# Editing a nanobody against a CENP-V/GFA domain protein

The target is a bacterial CENP-V/GFA domain-containing protein.

Target sequence: MIVAACHCGSLRLEIDSPPTEITECNCSICRRYGVLWAYYTPDQVRLQAGALTDIYMWDDRSIAFHRCRTCGCVSHWAPVDPGRNRMGINARLMAPEIVAQARVRHLDGANTERYID

Starting nanobody, numbered sequentially: EVQLLESGGGLVQPGGSLRLSCAASGFTFSDRAMSWVRQAPGKGPEWVSGIDHSGGSTYYADSVQGRFTISRDNSKNTLYLQMNSLRAEDTAVYYCARGGGPEGPIGEDNVEFVSRGQGTLVTVSS

The predicted pose of the binder on its target:
């Protein structure tokens, strides 16, 4: 069990296991957020009770990006459709040692939608 | 609601040609990279070809390079795949897919997590 937390500490996620891979995507929103995605099923992740987020959705509004209401850190995206069994955690909110142990994969989301490594 | 509708599949002899189309709605087509993915009977999904949002850059799997041509018409919200010199190993259901970016890659181990249509069957048989 590991923790991802925003800078101010008010937004915390408990995660069943550390990621072995993290994704750096170059698409329009990912490059602006500067995030590294670690993918999980929602049942592997628990948001701290009472945590407050703001949400951003764009285009078809199929996923919601969450950020800490207080300090602005982007924490995760979650699908709007609960039948989709996948979510993304911003691994930059994890302890640096956890990030250092994971393989970084580079996703060409702007062009091919495939990993380049 | 994202909708992708593939058409143009059928039965064709080896060496023949087919042109697939994909009608897209429910998202801003001209902002998104698009791909074709195929799934042969009893096999996992295989990424075939991709195209950037403008159509300026195109990409192909080694298995189809030089035989297939991806294109798009952003004024009609339509994606195309021209398939020439077809071979028996090209037999598959072909899907068009919209890239997700934050959701991960198209094809390989993520096909069921990205938006795609119901597919169109291409059978290459003598």
């Amino acid at each position: 069990m590991i923790v991802a937390a925003c800078h101010c500490g008010s937004l915390r996620l408990e995660i069943d296991s550390p990621p072995t891979e993290i994704t750096e995507c170059n698409c329009s929103i990912c490059r602006r957020y500067g995030v590294l995605w670690a993918y999980y099923t929602p049942d592997q992740v628990r948001l701290q009770a009472g945590a407050l987020t703001d949400i951003y959705m764009w285009d078809d509004r199929s996923i919601a990006f969450h950020r800490c209401r207080t300090c602005g850190c982007v924490s995760h995206w979650a699908p709007v459709d609960p039948g989709r069994n996948r979510m993304g955690i911003n691994a930059r909110l994890m302890a640096p040692e956890i990030v250092a142990q994971a393989r970084v994969r580079h996703l060409d989301g702007a062009n091919t939608e495939r990993y380049i490594d | 609601e994202v909708q992708l509708l593939e058409s143009g599949g059928g039965l064709v002899q080896p060496g023949g040609s087919l042109r697939l189309s994909c009608a897209a709605s429910g998202f801003t087509f001209s902002d998104r990279a698009m791909s074709w993915v195929r799934q042969a009977p009893g096999k996992g999904p295989e990424w075939v070809s991709g195209i950037d949002h403008s159509g300026g850059s195109t990409y192909y799997a080694d298995s189809v390079q030089g035989r297939f041509t991806i294109s798009r018409d952003n004024s009609k919200n339509t994606l195309y795949l021209q398939m020439n010199s077809l071979r028996a190993e090209d037999t598959a259901v072909y899907y068009c897919a919209r890239g997700g970016g934050p959701e991960g890659p198209i094809g390989e181990d993520n096909v069921e997590f990205v938006s795609r249509g119901q597919g169109t069957l291409v059978t290459v048989s003598s």

All structures and changes in binding here come from a computational model that predicts and scores interfaces, not from measurement.

## CDR2 and CDR3 along the target's C-terminal loop

The first mutant is His53Arg, in CDR2, where the histidine has no lasting contact with the target. It is superior to the start by the score and becomes the reference, the design that further edits build on. Arg53 hydrogen-bonds to the backbone of target Ala110, probably because its longer side chain can reach that far.

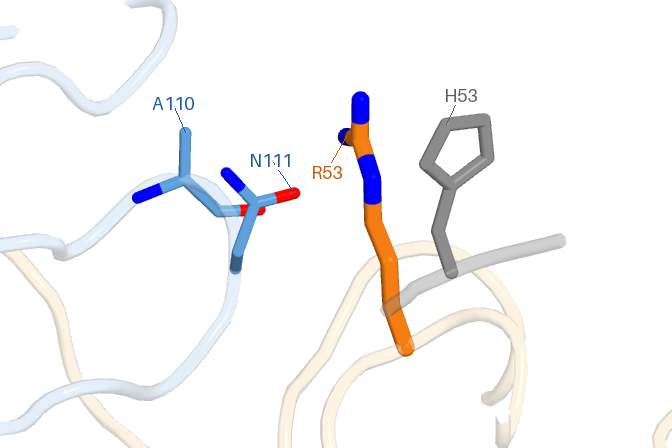
His53Arg near target Ala110 and Asn111, with the old side chain gray, the new one orange and target residues blue. Throughout, dashed lines are the polar contacts of just the one model drawn; the text follows the consensus of the predictions, so the two can differ.

Pro105Asn+Phe113Asn changes two CDR3 residues. The proline rests against target Leu107 and Tyr115, while the phenylalanine lies on target Asn85 and Arg86 and makes a backbone hydrogen bond to Arg84. The score rates this mutant superior, so both edits join Arg53 in the reference.

Binder Asn105 now meets target Glu113, and binder Asn113 only grazes target Asn85. The nanobody resettles: its Arg32 moves a salt bridge from target Asp59 to Glu113, and its Ala33 and Arg53 gain backbone hydrogen bonds to target Glu113 and Asn111, respectively. This fuller engagement of the loop may explain the gain, though neither edit can be credited alone.

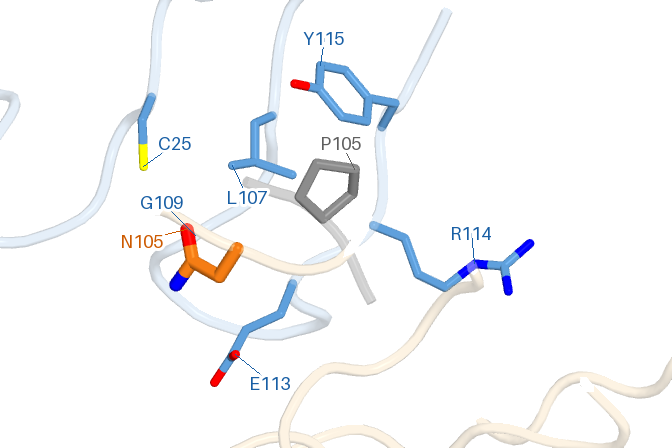
Pro105Asn among target Leu107, Glu113, Arg114 and Tyr115.

## The CDR1 edge and CDR3's nonpolar contacts

Asp31Lys reverses a CDR1 charge that just brushes target Glu113. It is inferior by the score and is dropped. Lys31 finds no stable partner, and binder Arg32 and Ala33 lose their bonds to target Glu113 as the arginine turns to target Asp59 and Asp60. That rearrangement is the likely cost.

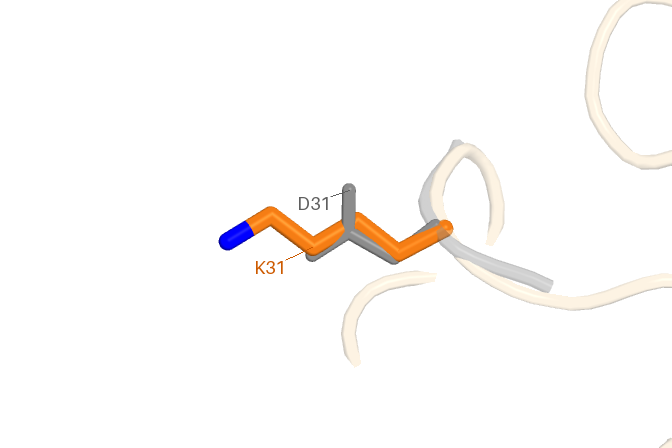
Asp31Lys, with no target residue near enough to draw.

In Gly100Leu+Ile106Val, the glycine being replaced has a backbone hydrogen bond to target Arg114, and the isoleucine nestles among target Cys25, Cys30, Trp37 and Trp77. The result is far inferior by the score. The model cannot place this nanobody reliably, so there are no contacts to show which edit is responsible.

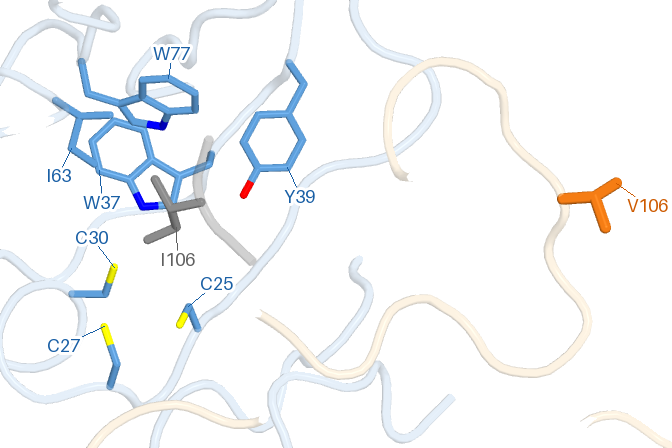
Ile106Val laid onto the reference pose, near target Cys25, Cys30, Trp37 and Trp77.

Asp31Lys+Gly100Leu pairs the position skimming target Glu113 with the one bonded to target Arg114. By the score it is about level with the reference, which stays. In an altered pose, Leu100 lies against target Trp77 and Arg84, and binder Pro102 gains target Cys30, Phe65 and Trp77, while binder Glu103 loses its salt bridge to target Arg105. Since Asp31Lys alone is inferior, the leucine's nonpolar packing seems to compensate.

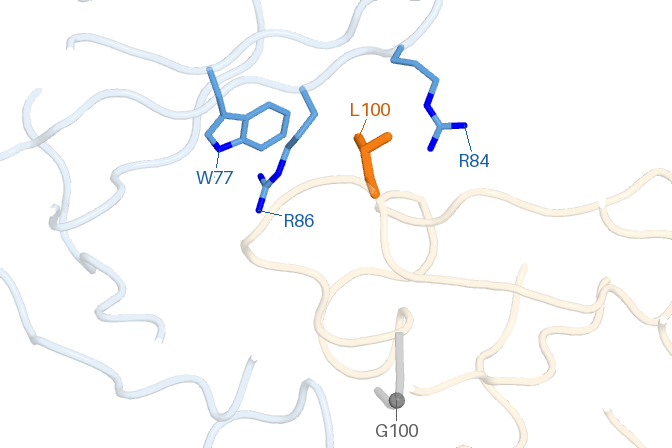
Gly100Leu by target Trp77, Arg84 and Arg86, with the old binder laid onto the new pose.

Asp31Lys+Ile106Val combines the same edge position with the isoleucine in the target's cysteine and tryptophan patch. This one comes out inferior by the score. Lys31 has no regular partner, and Val106 leaves the patch for a faint contact with target Glu113. Binder Arg32 and Ala33 lose the same bonds as with Asp31Lys alone, so either edit could contribute.

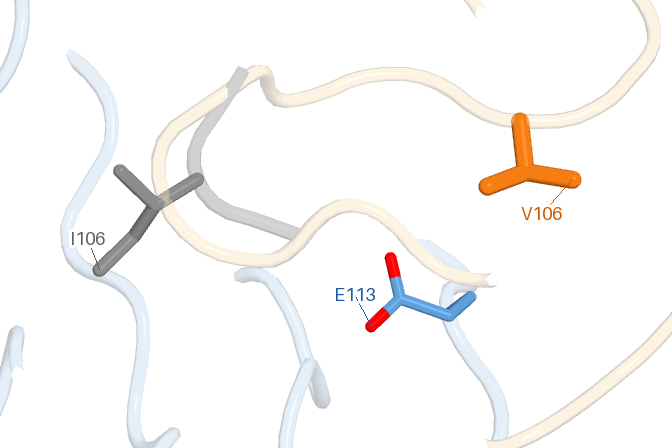
Ile106Val near target Glu113, with the old binder laid onto the new pose.

## Around target Asn111, Thr112 and Trp77

Arg53Asp replaces the arginine that lies against target Asn111 and bonds to the backbones of Ala110 and Asn111. The score puts it far inferior to the reference, and no dependable binding mode emerges. A short carboxylate cannot donate a hydrogen bond to a backbone carbonyl, which plausibly costs CDR2 its anchor.

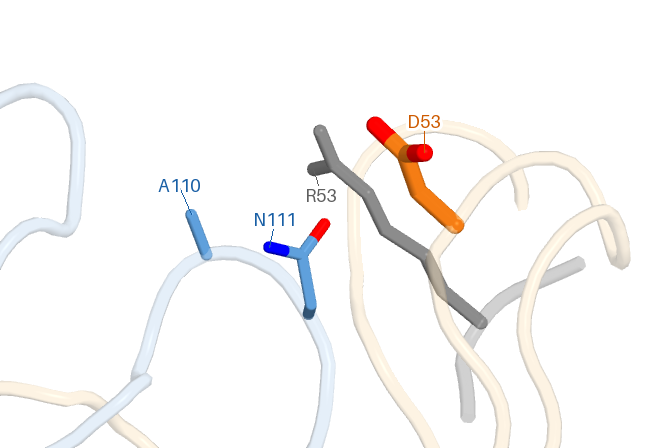
Arg53Asp beside target Ala110 and Asn111.

Tyr59Met+Gly107Arg alters a CDR2 ring resting on target Thr112 and Arg114, and a CDR3 glycine lightly touching target Ile63, Trp77 and Arg84. It is far inferior by the score, with an uncertain placement. Losing the flat ring could hurt, as could crowding an arginine into a glycine's space.

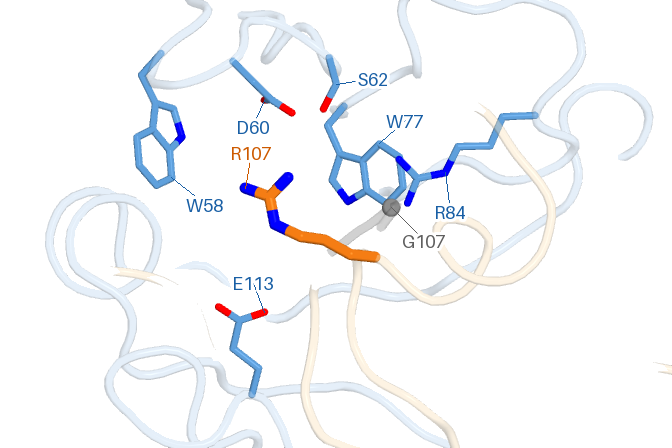
Gly107Arg amid target Trp58, Asp60, Trp77 and Arg84.

Arg53Lys+Tyr59Arg edits the CDR2 residues facing target Ala110 and Asn111, and Thr112 and Arg114, respectively. By the score, the pair is far inferior. Lys53 keeps the bond to target Ala110 but loses the backbone pairing with Asn111, and Arg59 sits close to target Arg114. Repulsion between those arginines is a reasonable suspect, although the edits are not separated.

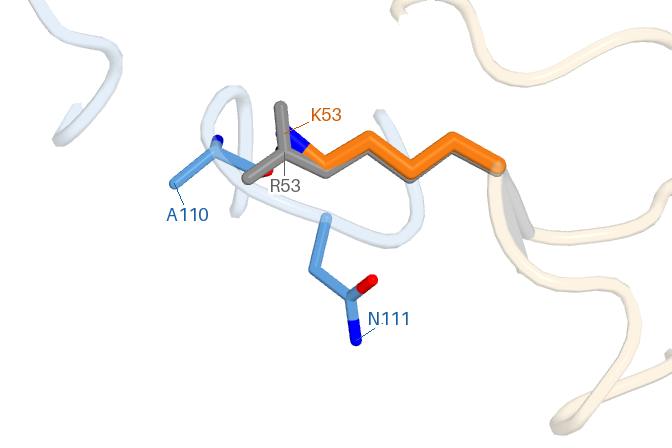
Arg53Lys next to target Ala110 and Asn111.

Ala33Phe+Asp52Val changes the CDR1 alanine tucked against target Thr112 and Glu113, and the CDR2 aspartate against target Asn111 and Thr112. This mutant proves far inferior by the score and has no trustworthy pose. The phenyl ring may not fit, and valine may suit these polar neighbors poorly.

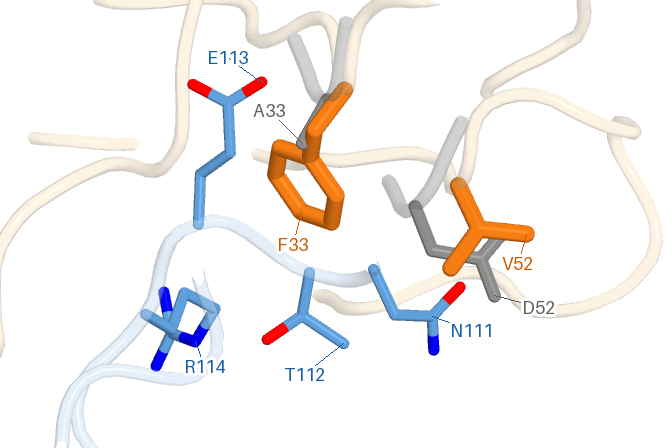
Ala33Phe+Asp52Val along target Asn111, Thr112, Glu113 and Arg114.

Ile106Val by itself trims one carbon from the side chain touching target Cys25, Cys30, Trp37 and Trp77. It is far inferior by the score, and the model no longer settles on a complex. The reference pose apparently depends on isoleucine filling this nonpolar patch.

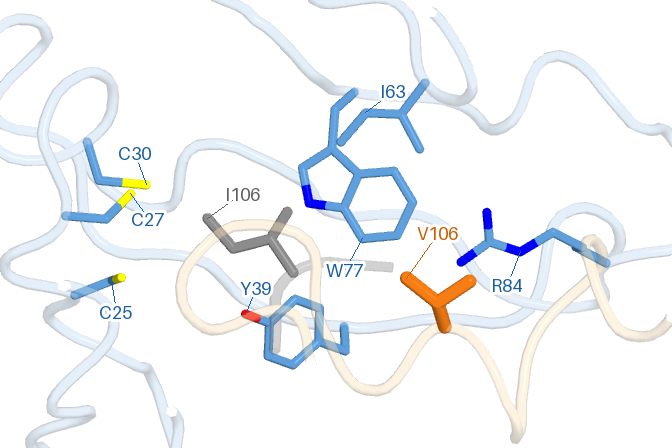
Ile106Val laid onto the reference pose, near target Cys25, Cys30, Tyr39 and Trp77.

Ala33Gly+Arg53Ser shortens two residues that together contact the target from Ala110 to Glu113. The score ranks it far inferior, with no reliable docking. Less packing, a looser CDR1 backbone and serine's short reach are all possible causes.

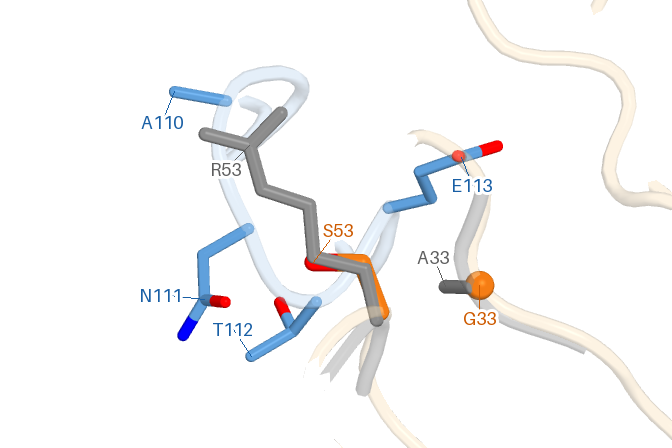
Ala33Gly+Arg53Ser laid onto the reference pose, beside target Ala110 through Glu113.

Ala33Gly+Asp52Ser reduces the side chains lying against target Asn111, Thr112 and Glu113. It too is far inferior by the score, and its placement is unresolved. Every mutant at position 33 fares badly, suggesting a snug fit for alanine, but each carries a second edit.

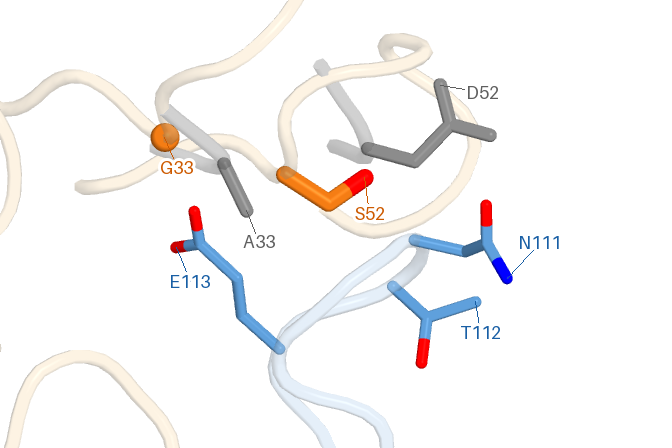
Ala33Gly+Asp52Ser by target Asn111, Thr112 and Glu113.

## CDR1 and CDR3 near the target's acidic residues

Arg32Asn+Glu108Asp replaces the arginine salt-bridged to target Glu113 and a CDR3 glutamate near the like-charged target Asp60. Its score is far inferior, and no convincing complex forms. A likely reading is that the mutant gives up a favorable charge pair while keeping an awkward acid.

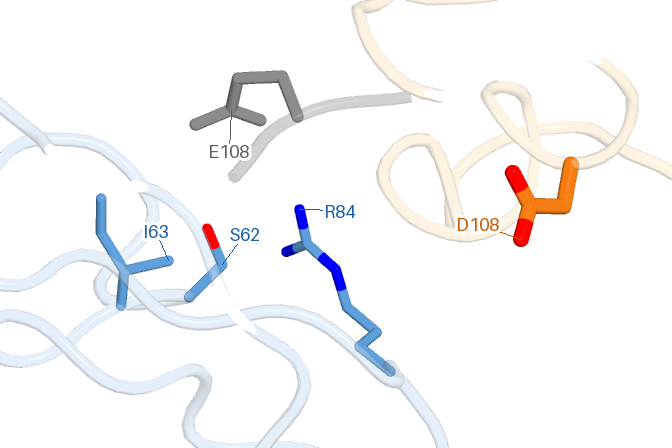
Glu108Asp laid onto the reference pose, near target Ser62, Ile63 and Arg84.

Phe27Asn+Gly107Trp removes a CDR1 ring lying on target Asp60 and enlarges the glycine near target Ile63, Trp77 and Arg84. The outcome is far inferior by the score. Asn27 hardly reaches target Asp59, Trp107 finds no consistent contact, and binder Thr28 and Ala33 lose backbone hydrogen bonds as the nanobody moves. Useful packing seems to be traded for unused bulk.

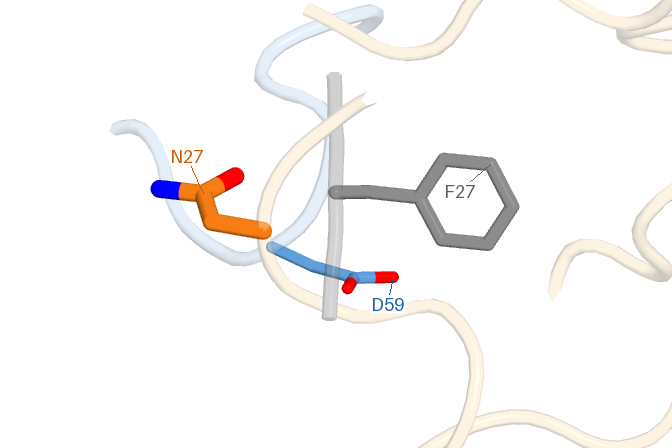
Phe27Asn near target Asp59, with the old binder laid onto the new pose.

Asn105Glu+Ile106Val edits CDR3 neighbors, one against target Glu113 and the other in the cysteine and tryptophan patch. Judged by the score, it is far inferior. Glu105 forms a salt bridge with target Arg114 and touches Tyr115, but Val106 is out of the patch. The new charge pair apparently cannot rescue an edit that is damaging alone.

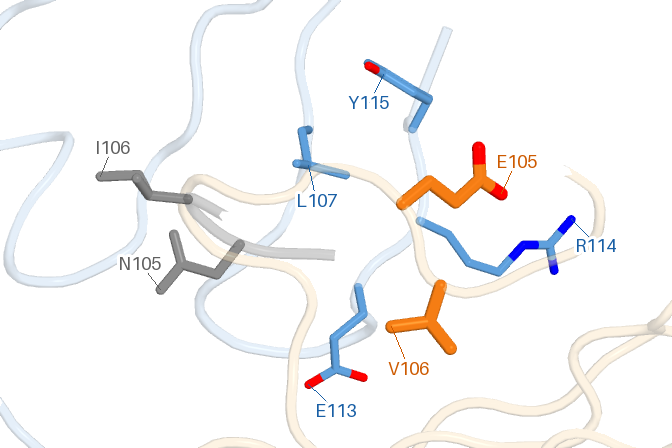
Asn105Glu+Ile106Val by target Glu113, Arg114 and Tyr115, with the old binder laid onto the new pose.

Gly100Phe+Glu108Pro changes the glycine bonded to target Arg114 and the glutamate near target Asp60. It is superior by the score and becomes the reference. In the rearranged complex, Phe100 sits against target Ile63, Trp77, Pro79 and Arg84, binder Pro102 gains target Ile63, Phe65 and Trp77, and Pro108 only skims target Arg114. Covering this largely nonpolar surface echoes Leu100 and probably helps, but removing the acid or stiffening the loop may matter too.

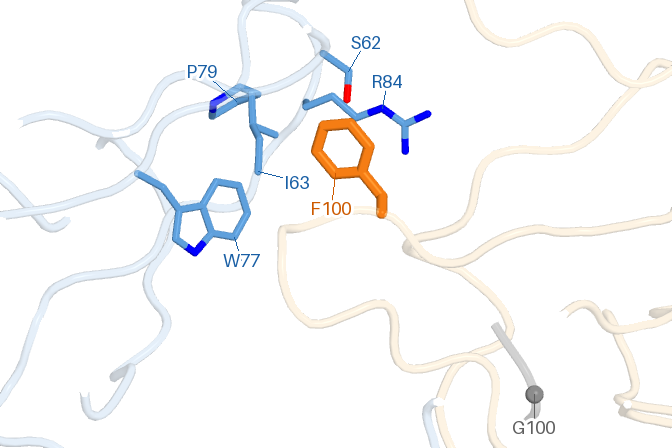
Gly100Phe among target Ile63, Trp77, Pro79 and Arg84, with the old binder laid onto the new pose.

## The whole interface

The best design is His53Arg+Gly100Phe+Pro105Asn+Glu108Pro+Phe113Asn. It is far superior to the start by the score, and its interface is confidently predicted.

Final sequence: EVQLLESGGGLVQPGGSLRLSCAASGFTFSDRAMSWVRQAPGKGPEWVSGIDRSGGSTYYADSVQGRFTISRDNSKNTLYLQMNSLRAEDTAVYYCARGFGPEGNIGPDNVENVSRGQGTLVTVSS

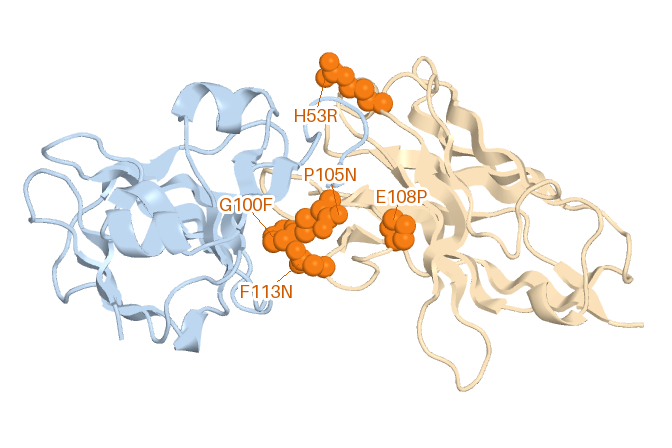
The final complex, with the target pale blue, the binder pale orange and side chains changed from the start as orange spheres.

The predictions favor a binder that holds the target's Ala110 to Arg114 loop with mostly polar contacts. On the binder, that means a long hydrogen-bond donor at 53, an arginine at 32 for target Glu113, and probably the close fit of Ala33, Asp52 and Tyr59. They also favor nonpolar side chains, Phe100 and Pro102, over the surface around target Ile63 and Trp77. Binder Arg98 and Glu103 add salt bridges to target Asp60 and Arg86, respectively, while binder Phe27 and Thr28 meet target Asp60 and Asp59.

At binder position 106, the predictions prefer isoleucine to valine, although in the final pose it keeps only a backbone bond to target Glu113. They disfavor an acid at 53 and, on its own, lysine at 31. With less certainty, because the evidence comes from paired edits, they also argue against resizing Ala33, adding bulk at Gly107, or placing a positive charge at 59 beside target Arg114.